Designing a minibinder against the plasmid stabilization protein ParE

This site on the plasmid stabilization protein ParE, from Alphaproteobacteria, asks a binder to cover hydrophobic side chains while accommodating charges of both signs. An arginine-rich strand lies at one end, and acidic residues border the nonpolar patch on the neighboring helices. None of these binders has been made or assayed, so all structures and binding effects are computed predictions.

Target sequence: MRRRLSASAQRDIAETLDWSDAGFGPDARQRYERLIERGLLTITAPRDPVGTRRFEARPGVALFHLRHCRGSGGLIVRNPRHLLVYRRPEADLVFVLRLLHDAMDIGARIDEAV

Starting binder sequence: EIEEEMIKVNRKYLDKLEKLVKENPELEEFYERLKRKFEEALENGDEEEFRKQFYVVKFLVRLLEREEEEEEQ

Co-folded model of the target and the binder:
């Protein structure tokens, strides 16, 4: 099973980690790294994981909120507010479009991606 | 104090990212911004900013290395 990060997703990850470090310190950033890594691993599977929602406004786009990774493997991010936006353009490929805060306009941010 | 070994490692990571931006204009701008922040932190002796940039770059490279491993299978 292959996974690819879009250019936008790479920027989203960097900005989210920079925000976490600046606002809450290096330990918080490290915990968010583990959370993001767990989420990416979880969606990189032949089928959508439990907790995945279809984004009805854009066919083929799936949303996976990182709250579903909370508490797993010693993760202590209490209230994760970010979700992964991804597609499956091929049977063996997960393409990550964005990492977005759940308060963002998801449709608008997808249209800016790639 | 910014350690020479961390400087060397971060330059290596930035070089790896540079190869990726050649084919993607949006990554090119992002990469140039990361490189500028790295150089500014060195010039200013801003140890905190340098450490933050180092860990962010290291994490991105780790994610990209996993993509390469999956391609080789």
């Amino acid at each position: 099973m292959r996974r690819r990060l879009s250019a936008s997703a790479q920027r989203d990850i960097a900005e989210t980690l920079d925000w976490s470090d600046a606002g809450f310190g290096p330990d918080a950033r490290q915990r968010y790294e583990r959370l993001i890594e767990r989420g990416l691993l979880t969606i990189t599977a032949p089928r959508d994981p439990v907790g995945t929602r279809r984004f009805e406004a854009r066919p083929g786009v799936a949303l996976f909120h990182l709250r579903h990774c909370r508490g797993s493997g010693g993760l202590i991010v209490r209230n994760p507010r970010h979700l992964l936006v991804y597609r499956r353009p091929e049977a063996d490929l997960v393409f990550v479009l964005r990492l977005l805060h759940d308060a963002m306009d998801i449709g608008a941010r997808i249209d800016e991606a790639v | 104090e910014i350690e020479e070994e961390m400087i060397k490692v971060n330059r290596k990571y930035l070089d790896k990212l540079e190869k990726l931006v050649k084919e993607n204009p949006e990554l090119e701008e992002f990469y140039e911004r990361l490189k500028r922040k790295f150089e500014e932190a060195l010039e200013n002796g801003d140890e905190e900013e340098f450490r933050k940039q180092f860990y962010v770059v290291k994490f991105l490279v780790r994610l990209l290395e996993r993509e390469e491993e999956e391609e080789e299978q």

The 73-residue binder meets ParE through its second and third helices. Each variant is compared with the baseline, the best design up to that point. Mutated residues are always the binder's, and the partners they touch are the target's.

The first variant combines Glu26→Gln and Leu27→Tyr in helix 2 with Leu60→Trp in helix 3. Glu26 forms a salt bridge with Arg11, Leu27 rests against Ala7 and Gln10, and Leu60 touches Gln10 and Ile13. It is predicted to bind much more weakly. No reliable placement emerges. The added aromatic bulk or the lost charge could be responsible.

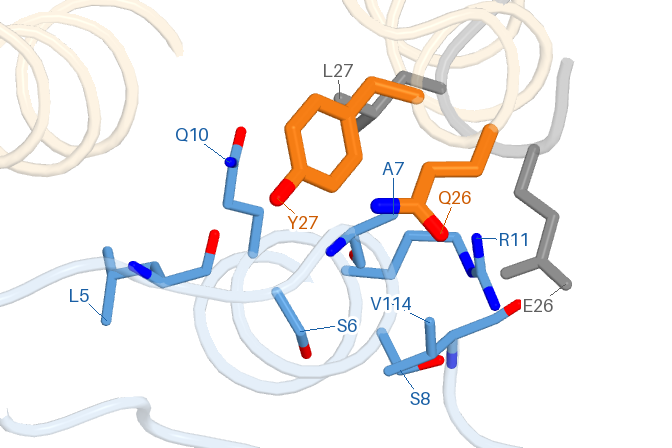
Leu27→Tyr and Glu26→Gln, overlaid on the baseline's pose near target Ala7, Gln10 and Arg11, with old side chains gray, new ones orange and target residues blue. The close-ups each come from a single predicted structure, whose polar contacts are dashed; the description keeps to bonds found in a majority of the models.

Leu60→Phe changes the same contact with Gln10 and Ile13, while Glu71→Asp shortens an acid near the end of helix 3 that pairs with Arg2 and Arg4. The prediction is weaker binding. Phe60 lies against Ile13, Ala14 and Leu17, Asp71 finds no lasting partner, and the binder shifts. The ring may displace the helix, or the shorter acid may release its end.

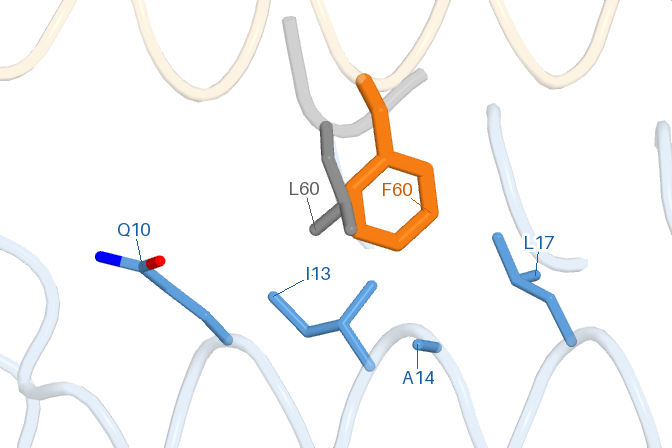
Leu60→Phe among target Gln10, Ile13, Ala14 and Leu17.

Glu26→Asp, Glu67→Asp and Glu70→Leu alter the Arg11 partner and two helix 3 acids. Glu67 pairs with Arg3 and hydrogen-bonds with Arg4 and the Leu5 backbone, while Glu70 binds the Arg3 backbone and pairs with Arg4. Predicted binding is far weaker. The complex cannot be modelled with confidence, perhaps because several polar anchors are disturbed at once.

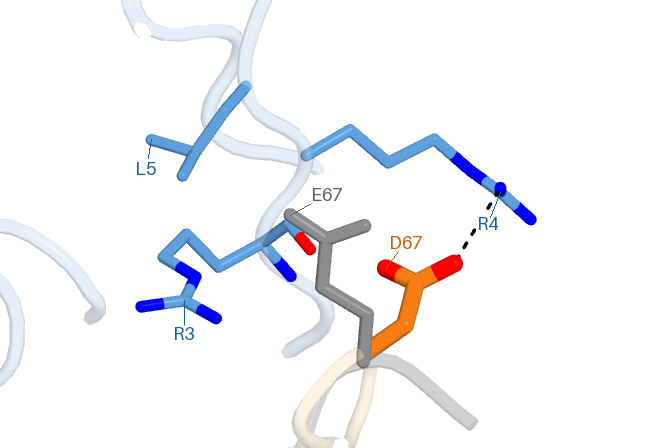
Glu67→Asp beside target Arg3, Arg4 and Leu5.

Phe30→Val trims a helix 2 ring that covers Arg11 and Ala14. This variant is predicted to bind more weakly. Val30 reaches only Arg11. The binder gains salt bridges from its Glu29 to Arg11 and its Lys37 to Asp18, but its Glu71 releases Arg2. In this setting, the gains apparently do not repay the losses.

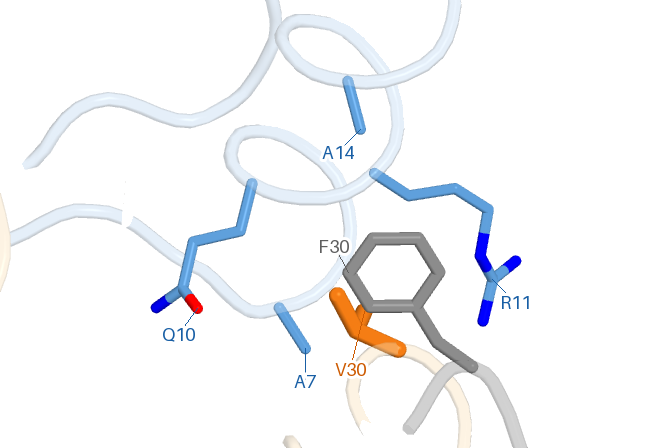
Phe30→Val near target Ala7, Gln10, Arg11 and Ala14.

Leu60→Ile moves the branch point of the side chain touching Gln10 and Ile13. Predicted binding is about the same, and the baseline stands. Ile60 keeps only Ile13, suggesting that a similarly sized aliphatic residue suffices and that its Gln10 contact matters little.

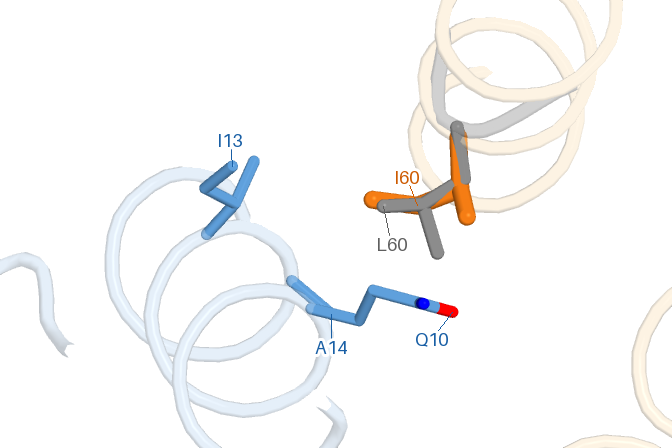
Leu60→Ile near target Gln10, Ile13 and Ala14.

Leu27→Lys puts a charge where leucine meets Ala7 and Gln10, and Arg62→Lys changes the helix 3 partner of Glu37. The pair is predicted to bind more tightly and becomes the baseline. Lys27 keeps both contacts and adds a hydrogen bond to the Leu5 backbone, while Lys62 lies against Glu37 and preserves the salt bridge. Lysine probably suits both places by offering a nonpolar stem with a polar tip, though either mutation could account for the gain.

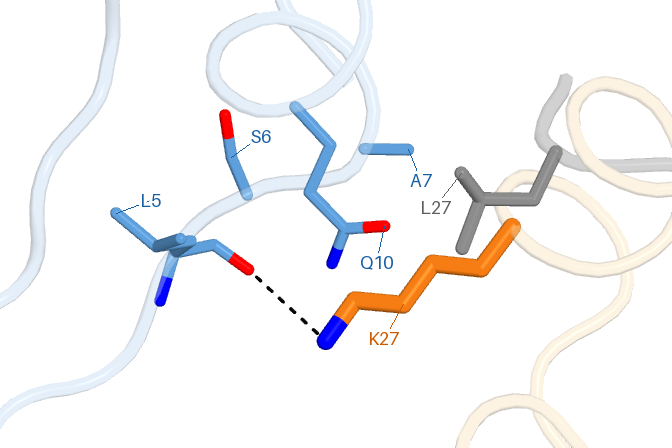
Leu27→Lys beside target Leu5, Ser6, Ala7 and Gln10.

Lys62→Ala removes the Glu37 partner, and Glu67→Arg reverses the charge facing Arg3, Arg4 and Leu5. Much weaker binding is predicted. The binder has no dependable position, plausibly because one salt bridge disappears while another turns into repulsion.

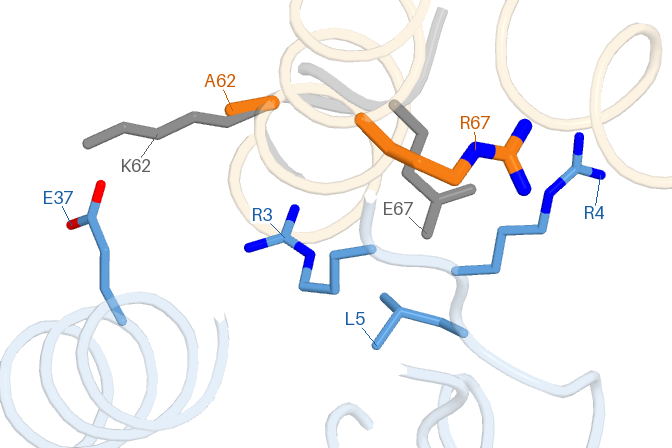
Glu67→Arg and Lys62→Ala with target Arg3, Arg4, Leu5 and Glu37.

The next variant carries Gln53→Asn, Phe59→Asn and Glu70→Asp, all in helix 3. Gln53 grazes Asp18, Phe59 nestles among Ile13, Leu17, Glu33, Ile36 and Glu37, and Glu70 engages Arg3 and Arg4. It is predicted to bind far more weakly. Its arrangement on ParE is uncertain. A small amide in the largely hydrophobic pocket is the likeliest cause, although it is not tested alone.

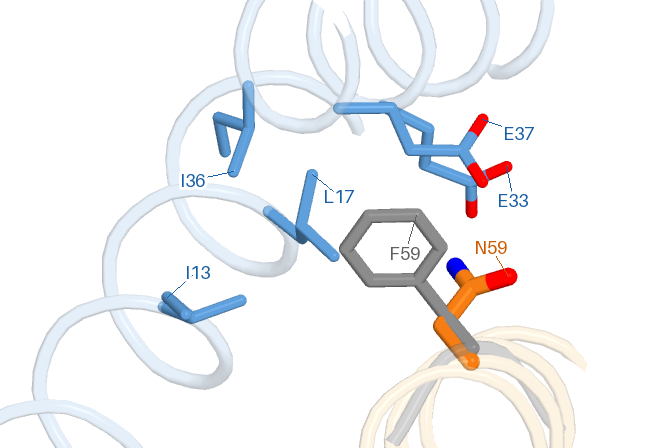
Phe59→Asn, overlaid on the baseline's pose among target Ile13, Leu17, Glu33, Ile36 and Glu37.

Phe59→Tyr adds a hydroxyl in that pocket. With it come Arg66→Trp, replacing a helix 3 charge close to the similarly charged Arg3, and Glu71→Arg, replacing a partner of Arg4. Binding is predicted to weaken. Tyr59 hydrogen-bonds to the Glu33 backbone but no longer rests on Ile36 or Glu37. Trp66 covers Arg3, Leu40 and Leu41, while Arg71 brings positive charge against Arg4. Poorer pocket filling and the new repulsion may outweigh the added coverage.

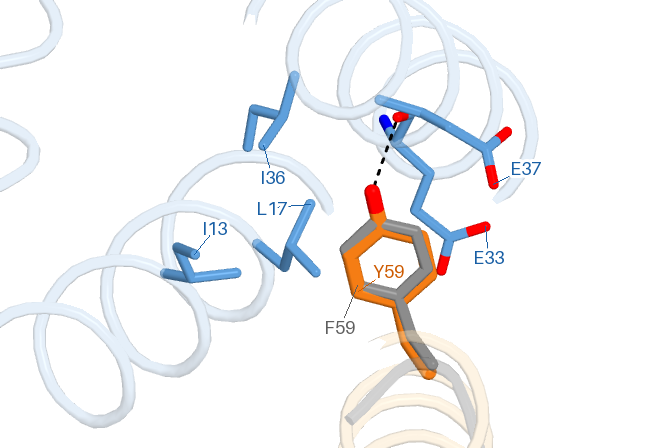
Phe59→Tyr among target Ile13, Leu17, Glu33, Ile36 and Glu37.

Phe59→Met makes the pocket residue flexible, and Lys62→Ser shortens the partner of Glu37. Together they are predicted to bind more weakly. Met59 retains Ile13, Leu17, Glu33 and Ile36, but loses Glu37, which Ser62 only brushes. Leaving this target acid without its partners may explain the decline.

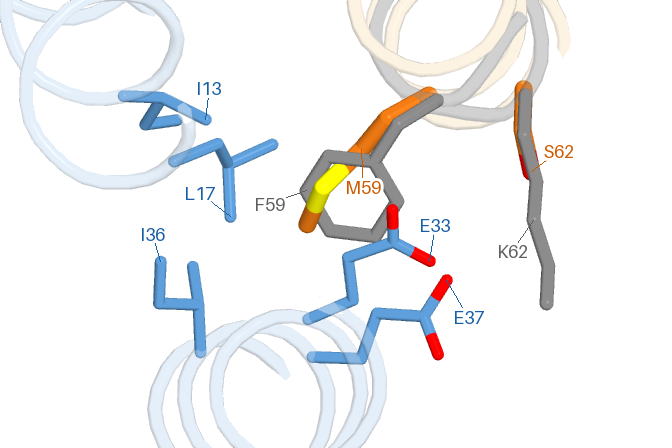
Phe59→Met and Lys62→Ser near target Ile13, Leu17, Ile36 and Glu37.

Arg51→Ala, Val56→Thr and Glu67→Gln span helix 3. Arg51 pairs with Asp21 while lying near Arg29, Val56 touches Ala14, and Glu67 grips the strand from Arg3 to Leu5. The model predicts weaker binding. Ala51 loses steady contact and Thr56 keeps Ala14. Gln67 still meets Arg4 and the Leu5 backbone but cannot form the Arg3 salt bridge, and the binder's Lys27 releases Leu5. The lost charge pairs are a reasonable explanation.

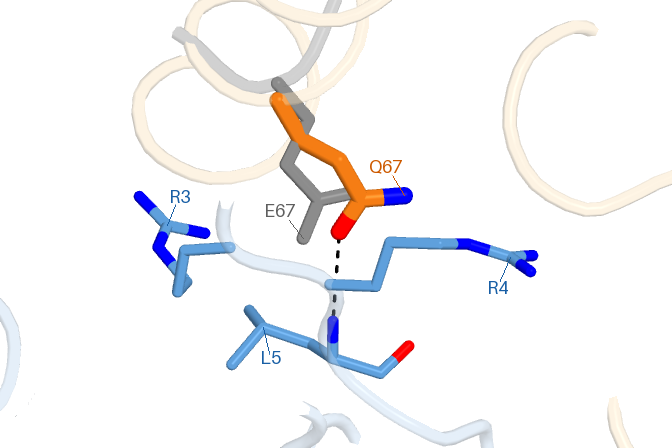
Glu67→Gln beside target Arg3, Arg4 and Leu5.

Glu26→Asn changes a residue now resting on Val114, Phe59→Leu shrinks the pocket residue, and Glu70→Ser shortens a partner of Arg3 and Arg4. This combination is predicted to bind much more weakly. Asn26 skims Ala7 and Arg11, Ser70 touches Arg2, and Leu59 meets only Glu33 and Glu37. The binder's Lys27 and Glu67 also lose hydrogen bonds to the strand. Both the hydrophobic patch and the strand appear less well held.

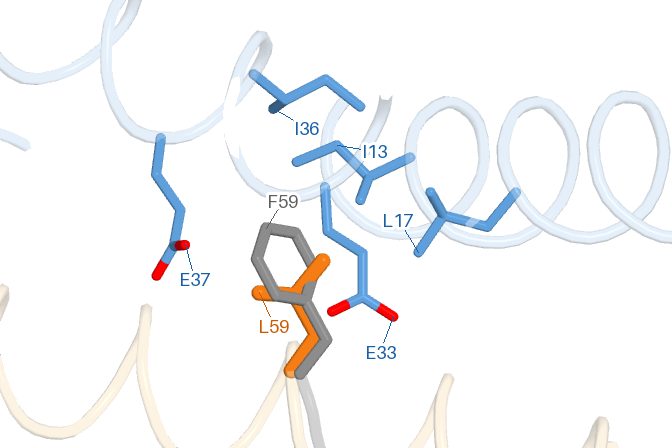
Phe59→Leu among target Ile13, Leu17, Glu33, Ile36 and Glu37.

Glu67→Asp, on its own, takes one methylene from the acid that engages Arg3, Arg4 and Leu5. Predicted binding becomes far weaker. Asp67 keeps the Arg3 salt bridge but loses Arg4 and Leu5, and the binder's Lys27 and Glu70 lose their hydrogen bonds to the target backbone. Charge alone seems insufficient without glutamate's reach.

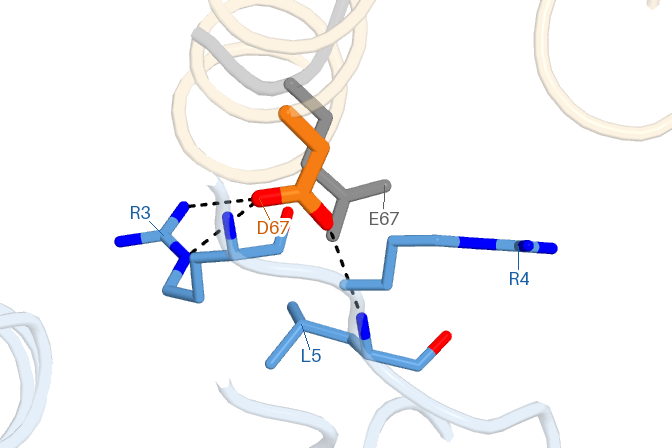
Glu67→Asp against target Arg3, Arg4 and Leu5.

Phe30→Val returns, now alongside Lys27 and Lys62, where the ring touches Gln10, Arg11 and Ala14. It is predicted to bind much more tightly and becomes the baseline. Val30 again touches only Arg11, while the binder's Gln53 gains a hydrogen bond to Asp18 and its Leu60 regains Ile13. The smaller residue may let helix 3 settle more closely here. The contacts do not fully explain the reversal, but the mutation's predicted effect depends on the surrounding sequence.

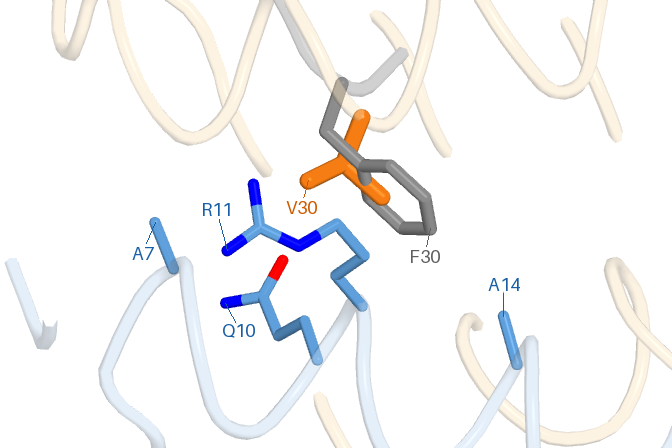
Phe30→Val beside target Ala7, Gln10, Arg11 and Ala14.

Phe59→Tyr is paired with Glu71→Asp, changing the pocket ring and the acid that lies against Arg4. The result is much weaker predicted binding. Tyr59 hydrogen-bonds to the backbones of Glu33 and Glu37 but again loses Ile36, while Asp71 keeps the salt bridge with less surface contact. The binder's Lys52 and Gln53 also lose contacts with Asp18. The hydroxyl may shift the ring, though Asp71 could contribute.

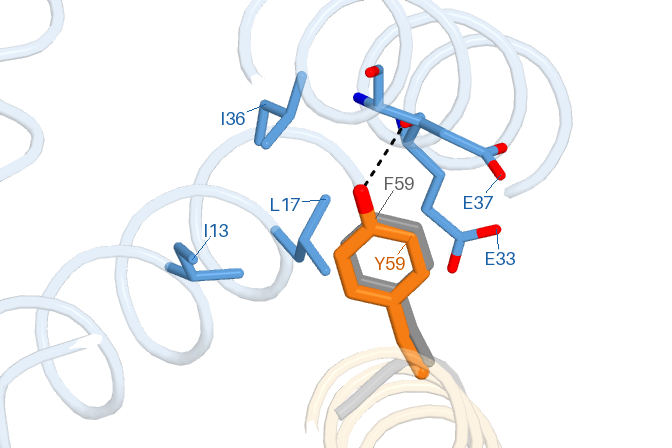
Phe59→Tyr near target Ile13, Leu17, Glu33, Ile36 and Glu37.

Lys52→Arg, Arg66→Gln and Glu70→Met all lie in helix 3. Lys52 pairs with Asp18 and touches Asp21, Arg66 only skirts Arg3 and Leu41, and Glu70 binds the Arg3 backbone. The variant is predicted to bind more tightly, and all three mutations enter the baseline. Arg52 spreads across Asp18, Asp21 and Ala22, pairing with Asp21. Gln66 hydrogen-bonds to Arg3, and Met70 lies along Arg2 and Arg3. Broader coverage and less positive charge beside the strand may both help, but no mutation is isolated.

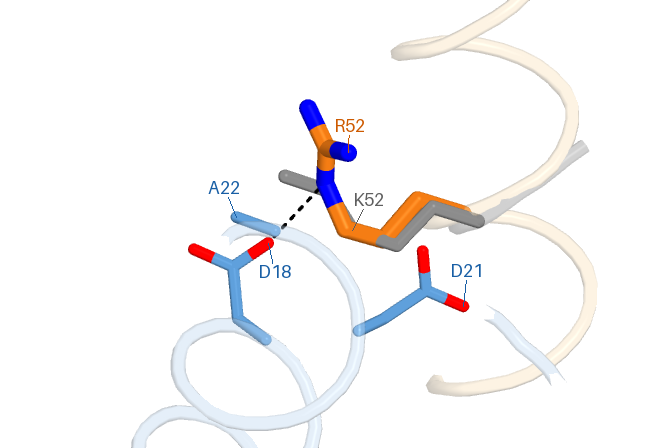
Lys52→Arg beside target Asp18, Asp21 and Ala22.

Gln53→Lys changes a hydrogen-bond partner of Asp18. Leu63→Tyr enlarges a helix 3 residue that touches Leu5 and Leu40 and bonds to Arg3 through its own backbone. Far weaker binding is predicted. Lys53 pairs with Asp18, but the binder's Lys37 and Arg52 lose their salt bridges to Asp18 and Asp21. Tyr63 leaves Leu5 and hydrogen-bonds to Glu37. The new polar contacts seem to come at the expense of existing ones.

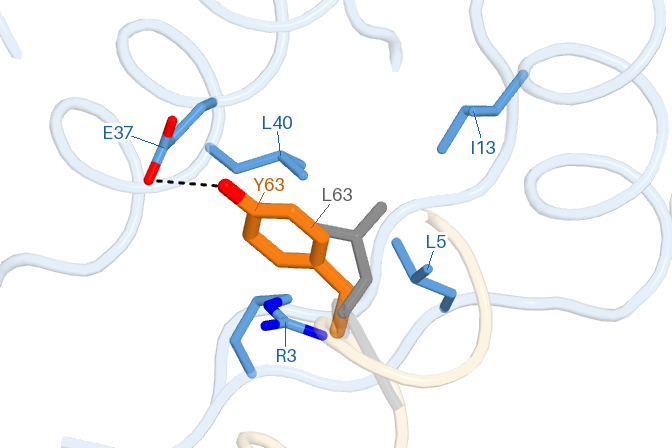
Leu63→Tyr among target Arg3, Leu5, Ile13, Glu37 and Leu40.

Glu48→Arg changes a helix 3 residue with no persistent partner, and Glu67→Asp again shortens the acid facing Arg3, Arg4 and Leu5. This variant is predicted to bind much more weakly. Arg48 finds no partner either, and the binder's Arg51 releases Asp21. Asp67 keeps Arg3 and the Leu5 hydrogen bond but again loses Arg4, consistent with insufficient reach.

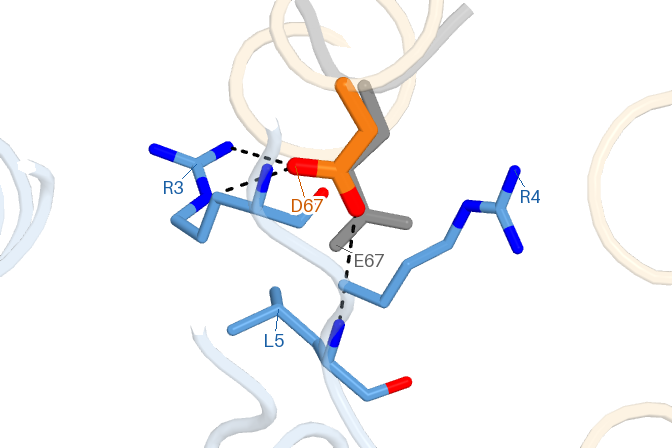
Glu67→Asp near target Arg3, Arg4 and Leu5.

The best design carries Leu27→Lys, Phe30→Val, Lys52→Arg, Arg62→Lys, Arg66→Gln and Glu70→Met. It is predicted to bind much more tightly than the starting binder, with a confidently modelled interface.

Final binder sequence: EIEEEMIKVNRKYLDKLEKLVKENPEKEEVYERLKRKFEEALENGDEEEFRRQFYVVKFLVKLLEQEEEMEEQ

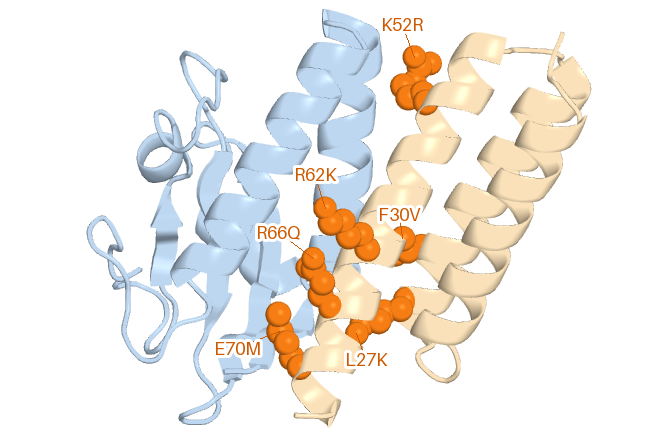
The final complex, with ParE pale blue, the binder pale orange and side chains that differ from the start as orange spheres.

Against ParE, the predictions favor a binder that fills the hydrophobic patch and holds the arginine-rich strand. The binder's Phe59 carries the pocket formed around target Ile13, Leu17 and Ile36. Every variant replacing it is predicted to bind more weakly, although each has other mutations too. Aliphatic residues suit the flanking positions, with leucine or isoleucine at 60 and leucine at 63. At the strand, the clearest preference is for the length of Glu67. Glu71 supplies further charge pairing, while neutral Gln66 and Met70 fit alongside target Arg2 and Arg3.

Around the rim, the predictions favor the binder's Lys62 facing target Glu37, and its Arg51, Arg52 and Gln53 facing target Asp18 and Asp21. On helix 2, they favor Lys27 reaching the target's Leu5 backbone, and valine at 30 only in the setting that includes Lys27 and Lys62. They argue against aspartate at 67 and, less directly, against positive charge at 67 or 71, small residues at 62, aromatic rings at 60 or 63, and trading hydrophobic contact at 59 for hydrogen bonds.